Scientist: A histidine projects from the first helix of our target, beside a strand rich in valines. The protein is late endosomal/lysosomal adaptor and MAPK and MTOR activator 3, from Cnidaria, and the binder is a nanobody.

The target sequence is: MSERIHQYFEDIMRRFDGVLGIIVTDRDGVPVVKVADARIPGTALRSSYLATFATATEQASKLGLSKNKNIICTFPSYQVVHFNYLPLVVSVIATSQANTGVILSLETDFRNFVKDLKSTVDGV

The starting nanobody is: QVQLAETGGGLVQPGGARTLSCAASESISRFNFMGWYRQAPGKPRELVAEILRYGLKIYGDSLKGRFTISRDNAANTVNLQMNNLAPEDTALYYCNALAYEGSGRVQYWGQGTQVTVSS

Here is the predicted structure of the unmutated complex.
């Protein structure tokens, strides 16, 4: 099973130029699944950084614009897209040249993946 | 160096039950995946059950309902309860653990414990 899950994300990374990592975490940034290229700085994979999104998306959801769906962080050489599936978060780390719209198009695929994980957790 | 030790194997009659236990030399909380694989003679190794850090449980095909994986933090073990055993369940059962380290991942394997189901 773990090989199938890792292969699923590795296949996504191969299909989309510039995607360097896909990390599924809890609210505290602790990984459930992590596939990451060695080029990613270790600080970008830290649980303390990844945990900040849970707070940010919860605050953004208080704007009166309904539930925040994602947050995009752009940097000179990188971009990070955090998808809100709390209690889980999917974070995509990519090069700045990667197509952000293509990364956003993965929303449904990630939602289905998280949904399947949740049904497995119930042990039914 | 992480070490995994399986116990609970042995001979059991069809329809019987058995609990396998995997003890780790380090806290089981450090592992992102921990679980059980099995290999019967002449067959590839197959997933039996895994438990992830947050209690997510994954079972091999057709084993859900008969087999139950659980974590015992006090004993520092991951346990496999096997019920209604059949000759097809005869195999060497291995404990497995996976931890993420930086951008990579590392797997650890136990030596295995034999479960034999015979009349």
């Amino acid at each position: 099973m773990s090989e199938r899950i890792h292969q699923y994300f590795e296949d996504i990374m191969r299909r989309f130029d510039g995607v360097l990592g896909i990390i599924v975490t809890d609210r505290d940034g602790v990984p459930v699944v992590k596939v990451a290229d060695a080029r990613i700085p270790g600080t970008a994979l830290r649980s303390s950084y990844l945990a900040t999104f849970a707070t940010a998306t919860e605050q953004a959801s208080k704007l009166g614009l309904s539930k925040n769906k994602n947050i995009i962080c752009t940097f000179p050489s990188y971009q990070v897209v955090h998808f809100n599936y709390l209690p889980l978060v999917v974070s995509v780390i990519a090069t700045s040249q990667a197509n952000t719209g293509v990364i956003l198009s993965l929303e449904t695929d990630f939602r289905n993946f998280v949904k399947d994980l949740k049904s497995t957790v119930d042990g039914v | 160096q992480v070490q995994l030790a399986e116990t609970g194997g042995g001979l059991v009659q069809p329809g019987g039950a058995r609990t396998l236990s995997c003890a780790a030399s380090e806290s089981i909380s450090r592992f992102n995946f921990m679980g059980w694989y099995r290999q019967a003679p002449g067959k590839p190794r197959e997933l039996v059950a895994e438990i992830l850090r947050y209690g997510l449980k994954i079972y091999g095909d057709s084993l859900k309902g008969r087999f139950t994986i659980s974590r015992d933090n006090a004993a520092n073990t991951v346990n496999l309860q096997m019920n209604n055993l059949a000759p097809e369940d005869t195999a060497l059962y291995y404990c497995n653990a996976l931890a993420y380290e930086g951008s990579g991942r590392v797997q650890y394997w136990g030596q295995g414990t034999q479960v034999t189901v015979s009349s």

How do they meet?

Colleague: Every structure and outcome here is a computer prediction, not a measurement. Numbering runs sequentially along each chain, with no antibody scheme. That histidine, target His6, touches binder Phe33 in the CDR1 loop and Tyr100 and Arg105 in CDR3. CDR2 reaches from target Met1 and Ser2 across to Val32, Leu117 and Val121. We compare each design with the best so far, the reference.

Scientist: What does Y100R+S103I do in CDR3?

Colleague: Predicted affinity falls sharply. In the reference, binder Tyr100 lies against target His6, Pro31, Val33 and Lys34, hydrogen bonding to His6 and the Lys34 backbone, while binder Ser103 touches target Ala36. The mutant has no reliable pose. Arginine may be unwelcome beside a lysine, but the two mutations' effects cannot be separated.

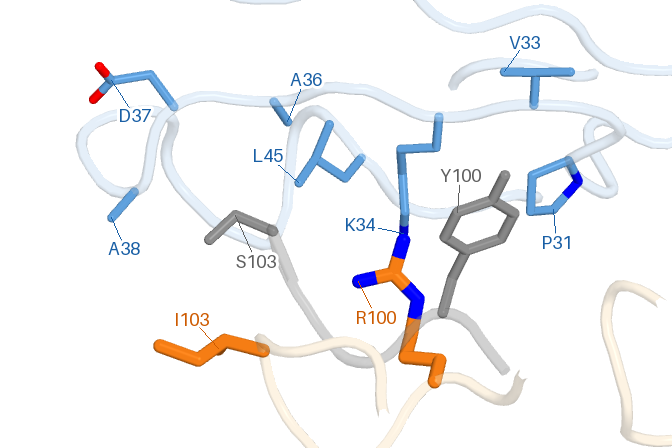
Y100R+S103I overlaid on the reference pose near target Pro31, Lys34 and Ala36, with old side chains gray, new ones orange and target residues blue. Dashes in these pictures mark polar contacts in a single prediction; the text counts only contacts that most of the models share.

Scientist: And F33K+L98S, in CDR1 and CDR3?

Colleague: It is a much poorer predicted binder. Binder Phe33 rests on target Ser2 and His6, which binder Leu98 only grazes. The mutant cannot be placed with confidence, so I can only infer that two polar replacements remove nonpolar support next to the first helix.

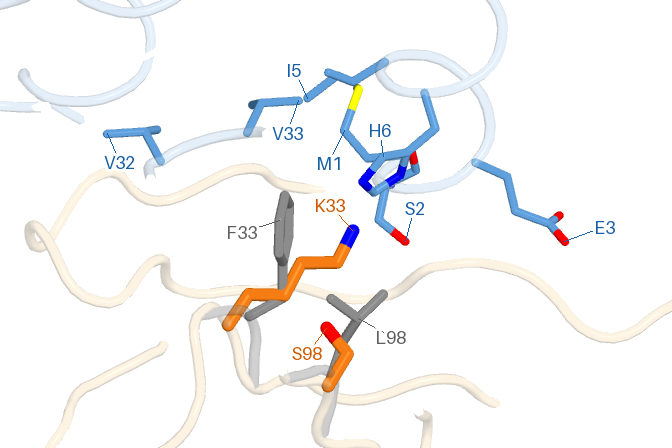
F33K+L98S overlaid on the reference pose near target Ser2 and His6.

Scientist: What about L56W+I58F in CDR2?

Colleague: Predicted affinity rises, and this becomes the reference. Binder Trp56 keeps the leucine's contacts with target Leu117 and Val121 and adds Val32 and Leu88. Binder Ile58 hardly reaches the target, whereas Phe58 settles against its Met1, Leu117 and Thr120. Binder Glu50 also gains a hydrogen bond to target Ser2. Together, the larger rings seem to fill this hydrophobic patch more completely.

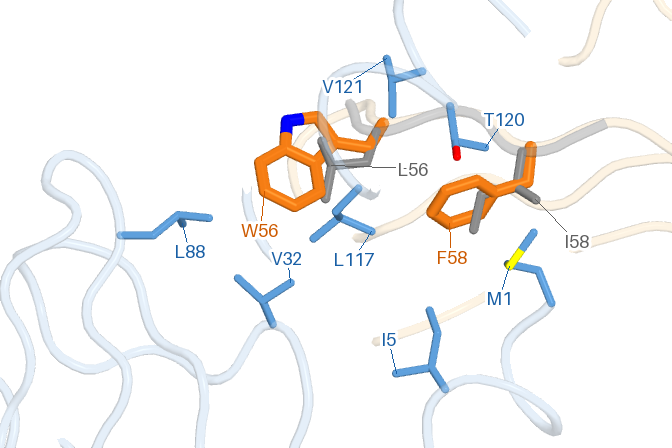
L56W+I58F with target Met1, Val32, Leu88, Leu117, Thr120 and Val121.

Scientist: How does E50A+G102E fare, in CDR2 and CDR3?

Colleague: It is predicted to diminish binding greatly. Binder Glu50 hydrogen bonds to target Met1 and Ser2, and the backbone of binder Gly102 to target Lys34. No dependable pose emerges for the mutant. Alanine cannot make the glutamate's side-chain bonds, and replacing glycine may strain the loop, so either could be responsible.

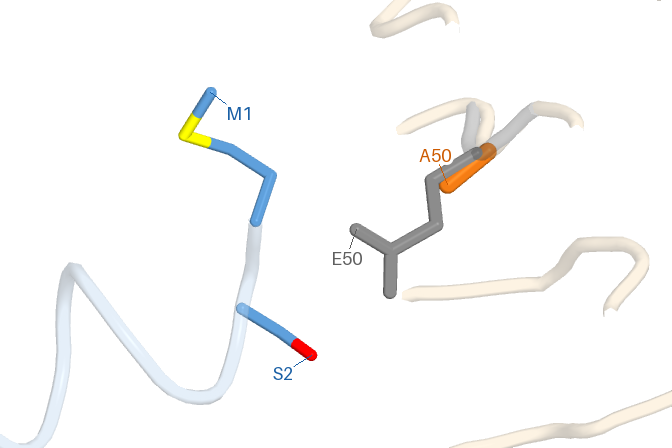
E50A overlaid on the reference pose beside target Met1 and Ser2.

Scientist: What happens with F33M+Y100D?

Colleague: Predicted affinity decreases steeply. Both binder rings that meet target His6 are gone, and the new contacts are too uncertain to describe. Flexible methionine and short, charged aspartate probably cannot supply the same broad packing surfaces.

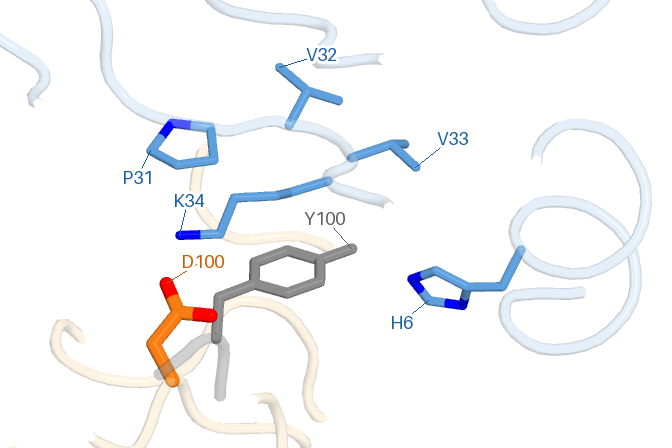
Y100D overlaid on the reference pose near target His6, Pro31 and Lys34.

Scientist: And Y100N alone?

Colleague: Predicted affinity falls a long way, with no trustworthy pose. This isolates binder Tyr100 as important to the reference. Asparagine can hydrogen bond, but it probably lacks the size to bridge target His6 and the stretch from Pro31 to Lys34.

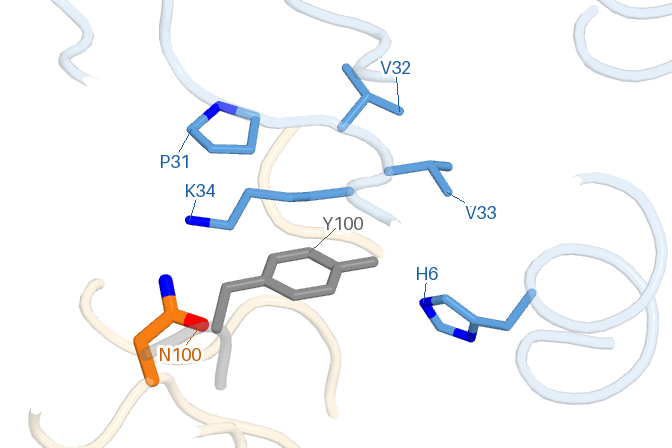
Y100N overlaid on the reference pose near target His6 and Pro31 through Lys34.

Scientist: What does S103T do, further along CDR3?

Colleague: Predicted affinity is essentially unchanged, so the reference keeps serine. Binder Thr103 extends the contact from target Ala36 to Asp37 and Ala38, but the added methyl group apparently contributes little. Touching more residues does not guarantee a gain.

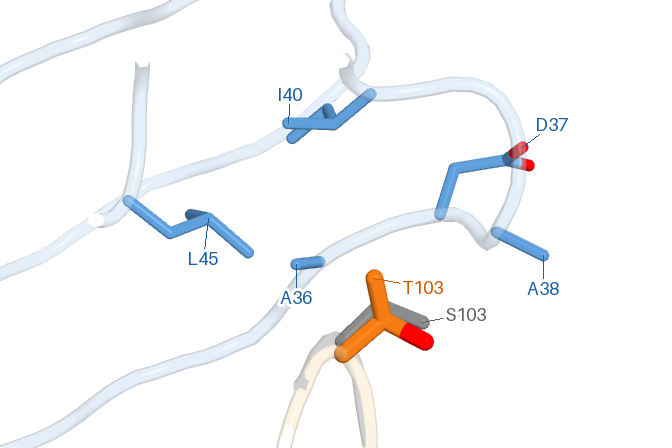
S103T beside target Ala36, Asp37 and Ala38.

Scientist: How about Y100L?

Colleague: That is a far poorer predicted binder, and its placement is uncertain. Leucine is hydrophobic, but has neither tyrosine's flat ring nor a side-chain group to bond with target His6 or Lys34. Nonpolar character alone seems insufficient here.

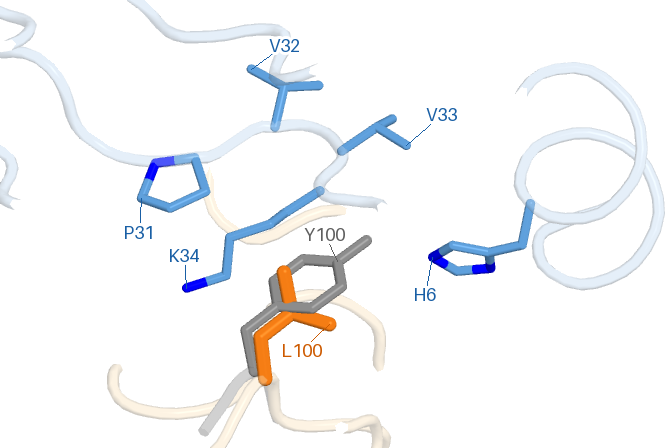
Y100L overlaid on the reference pose near target His6, Val33 and Lys34.

Scientist: And S103H?

Colleague: It is predicted to boost binding and joins the reference. Where serine touches only target Ala36, binder His103 also meets target Asp37, Ala38, Ile40 and Leu45, and hydrogen bonds to the Ile40 backbone. Threonine reaches neither Ile40 nor Leu45, which suggests that the benefit comes from the ring's longer reach and polar nitrogen.

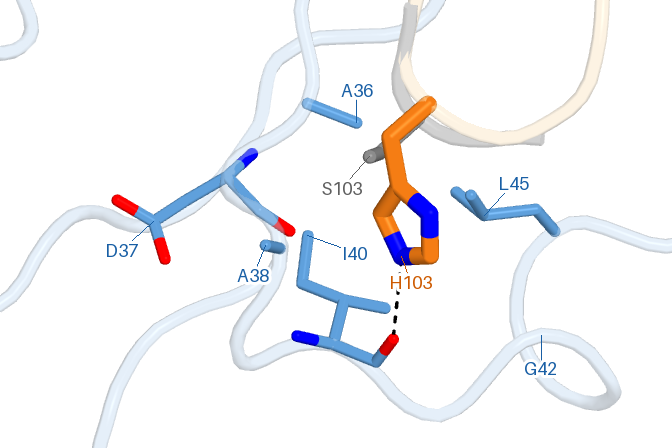
S103H with target Ala36, Asp37, Ala38, Ile40 and Leu45.

Scientist: What comes of F33W+Y54F, in CDR1 and CDR2?

Colleague: Predicted affinity increases, and both mutations carry forward. Binder Trp33 trades the phenylalanine's contact with target His6 for Met1 and Ile5, keeps Ser2, and hydrogen bonds to the Val32 backbone. Binder Phe54 gives up the tyrosine's hydrogen bond to target Asp26, but still touches it and adds Val32 and Leu88. Binder Leu52 now meets target Val32 too. Better nonpolar packing plausibly outweighs the lost bond, though neither mutation can be credited alone.

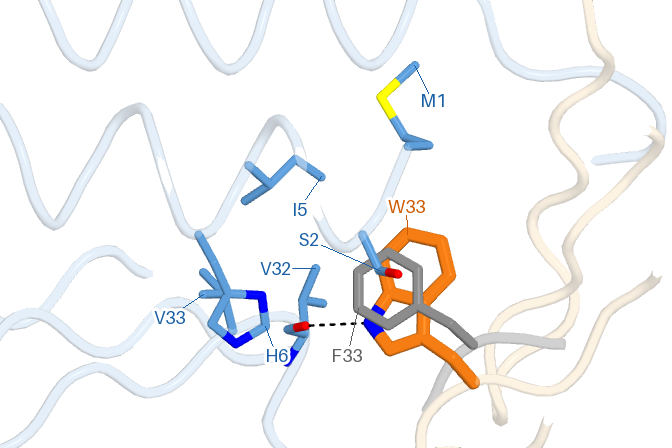
F33W among target Met1, Ser2, Ile5, His6 and Val32.

Scientist: What about Y59R in CDR2?

Colleague: This is a better predicted binder and the new reference. Binder Tyr59 simply leans on target Asp122, whereas Arg59 keeps that contact and adds a salt bridge. Binder Arg105 also gains a salt bridge to target Glu3. Charge pairing likely explains the gain, even though binder Lys64 and Tyr100 lose some contact.

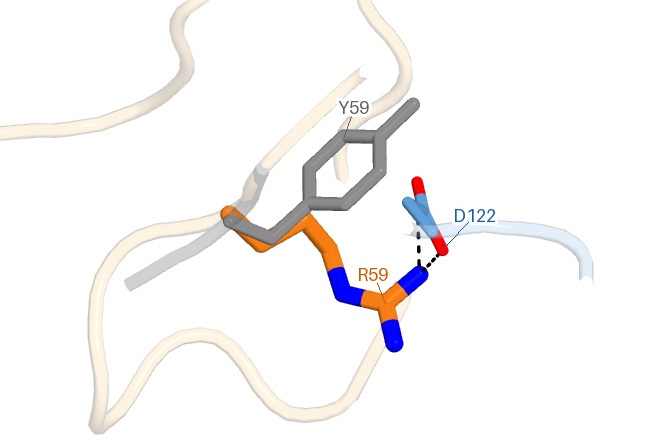
Y59R beside target Asp122.

Scientist: How does F54L+Y100D compare?

Colleague: Predicted affinity falls, so the reference stands. Binder Leu54 leaves target Asp26, Val32 and Leu88 for Pro87. Binder Asp100 still touches target Pro31 and Lys34, bonding to the latter through its backbone, but loses Val33 and the His6 hydrogen bond. Both smaller residues seem to cover the site less well. Unlike the earlier Asp100 design, this one holds a pose, perhaps because the rest of the interface now offers more support.

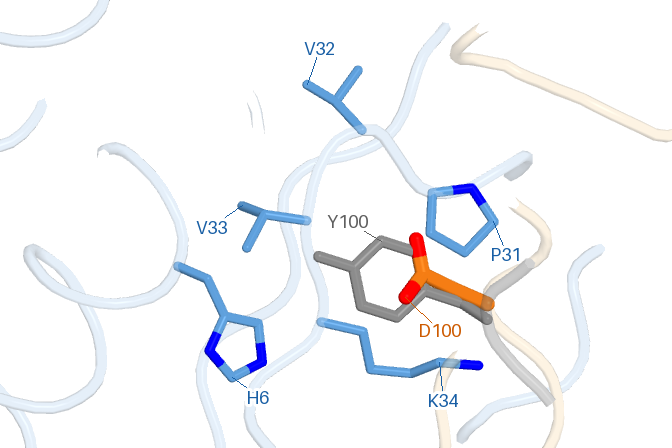
Y100D with target His6, Pro31, Val33 and Lys34.

Scientist: And L52Q+K57R, both in CDR2?

Colleague: The pair is predicted to diminish binding severely. Binder Gln52 still touches target Val32, but puts a polar amide where leucine offers hydrocarbon. Binder Lys57 shares a backbone-to-backbone hydrogen bond with target Asp122, while Arg57 loses it and only brushes target Thr120 and Val121. Either change could be costly, and keeping the charge evidently does not ensure the same backbone contact.

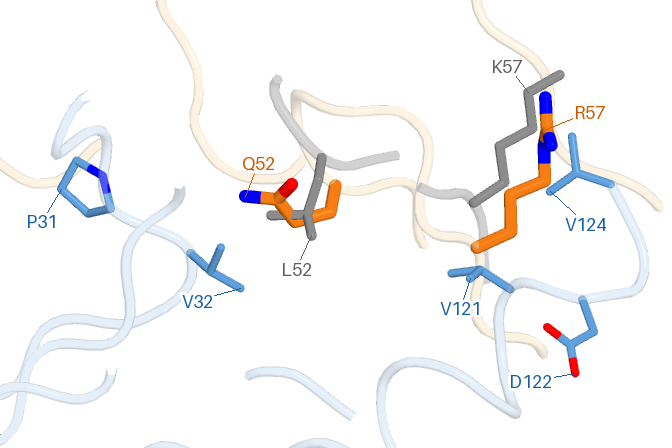
L52Q+K57R with target Val32, Val121 and Asp122.

Scientist: What does R53M+G102Y do, in CDR2 and CDR3?

Colleague: Predicted affinity decreases greatly. Binder Arg53 rests on target Val30, but Met53 finds no lasting partner. Binder Tyr102 keeps the backbone bond to target Lys34 and adds contact with Gly42. Elsewhere, binder Phe54 loses target Leu88, and binder Arg105 loses its salt bridge to target Glu3. Those losses may contribute, though they do not reveal which mutation is at fault.

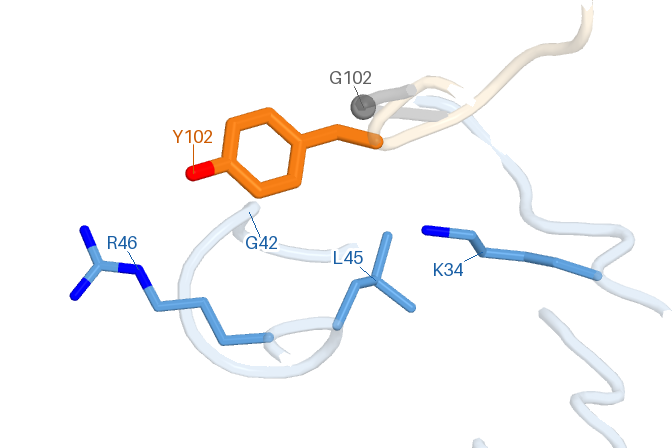
G102Y near target Lys34 and Gly42.

Scientist: And R53A+R105Y, in the same loops?

Colleague: It is a much poorer predicted binder, without a credible pose. Alanine has little reach toward target Val30. Tyrosine might pack against target His6 as binder Arg105 does, but cannot form its salt bridge with target Glu3. Either loss may matter.

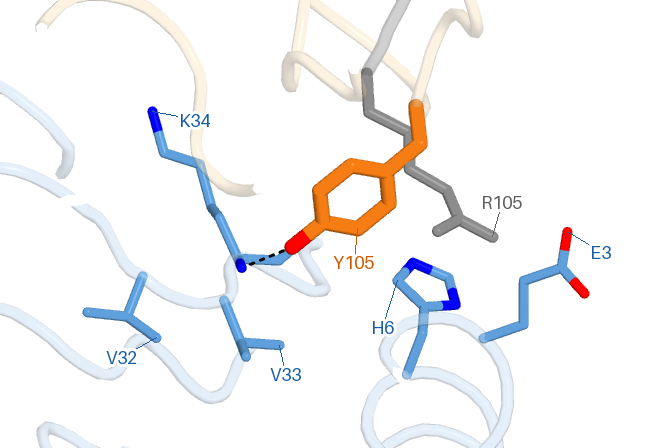
R105Y near target Glu3 and His6.

Scientist: What happens with Y100W?

Colleague: Predicted affinity holds about level, and the reference retains tyrosine. Binder Trp100 keeps target Pro31, Val33 and Lys34, adds Val32, and hydrogen bonds to the Lys34 backbone instead of His6. Binder Asn32 changes partners, and binder Glu50 loses its bonds to target Ser2. A large aromatic ring seems to matter more here than one particular hydrogen bond.

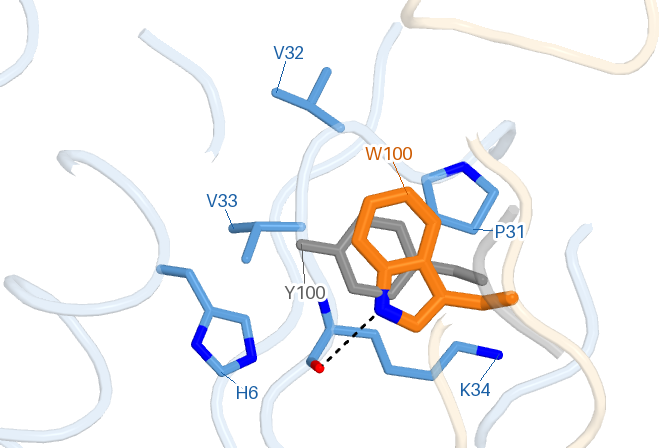
Y100W with target His6 and Pro31 through Lys34.

Scientist: How about W33F+H103V?

Colleague: Predicted affinity falls steeply. Binder Phe33 returns to target Ser2 and His6, giving up Met1, Ile5 and the Val32 backbone bond. Binder Val103 keeps target Ala36 through Ala38 but loses Ile40 and Leu45. The pose shifts, and binder Lys57 loses its bond to target Asp122. The two replaced rings, each able to donate a hydrogen bond, may together hold the nanobody in register.

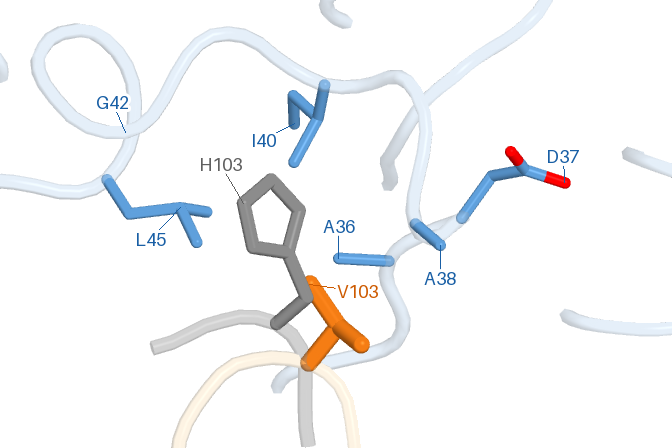
H103V with target Ala36, Asp37, Ala38, Ile40 and Leu45.

Scientist: And R53N+R105W?

Colleague: That is predicted to diminish binding greatly, and the pose is unreliable. Asparagine may be too short for target Val30, and tryptophan brings bulk near target His6 but no charge for Glu3. Every design replacing binder Arg53 fares badly, but each carries a second mutation, so its own contribution remains unresolved.

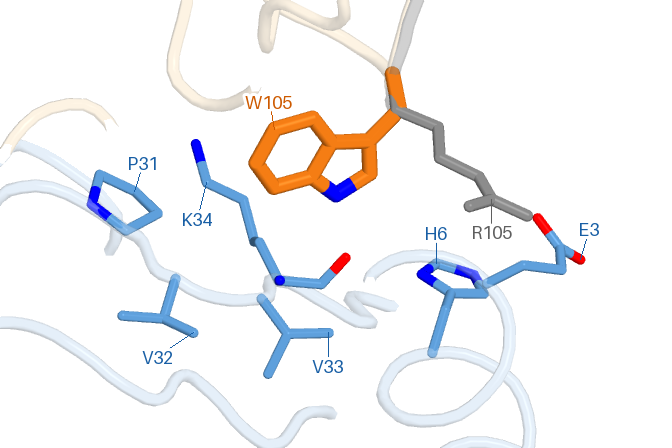
R105W overlaid on the reference pose near target Glu3 and His6.

Scientist: Which design is best overall?

Colleague: The one carrying F33W+Y54F+L56W+I58F+Y59R+S103H. It is a far better predicted binder than the start, with a confidently modelled interface.

Its sequence is: QVQLAETGGGLVQPGGARTLSCAASESISRFNWMGWYRQAPGKPRELVAEILRFGWKFRGDSLKGRFTISRDNAANTVNLQMNNLAPEDTALYYCNALAYEGHGRVQYWGQGTQVTVSS

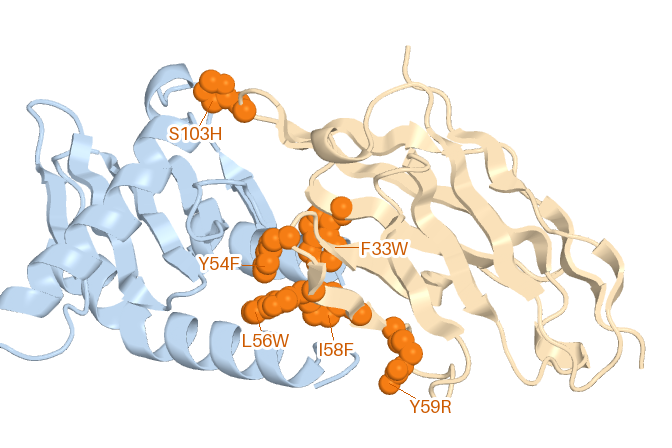
The whole final complex, with the target pale blue, the binder pale orange and side chains that differ from the start as orange spheres.

Scientist: So what does this target want from a binder?

Colleague: The predictions favor aromatic side chains over its nonpolar surface: binder Trp33 against the first helix, and Phe54, Trp56 and Phe58 across the patch around target Val32, Leu88 and Leu117, though the evidence for these comes from paired mutations. Single mutations support tyrosine or tryptophan at binder position 100, histidine at 103 to reach target Ile40, and arginine at 59 to pair with target Asp122.

They also favor keeping binder Glu50 for hydrogen bonds to the target's N-terminus and Arg105 opposite target Glu3, along with binder Leu52, Arg53, Lys57 and Gly102, although none of these is tested alone. They disfavor smaller, nonaromatic residues at binder position 100, and combinations that put polar groups on hydrophobic contacts or give up salt bridges and backbone hydrogen bonds around the rim of the site.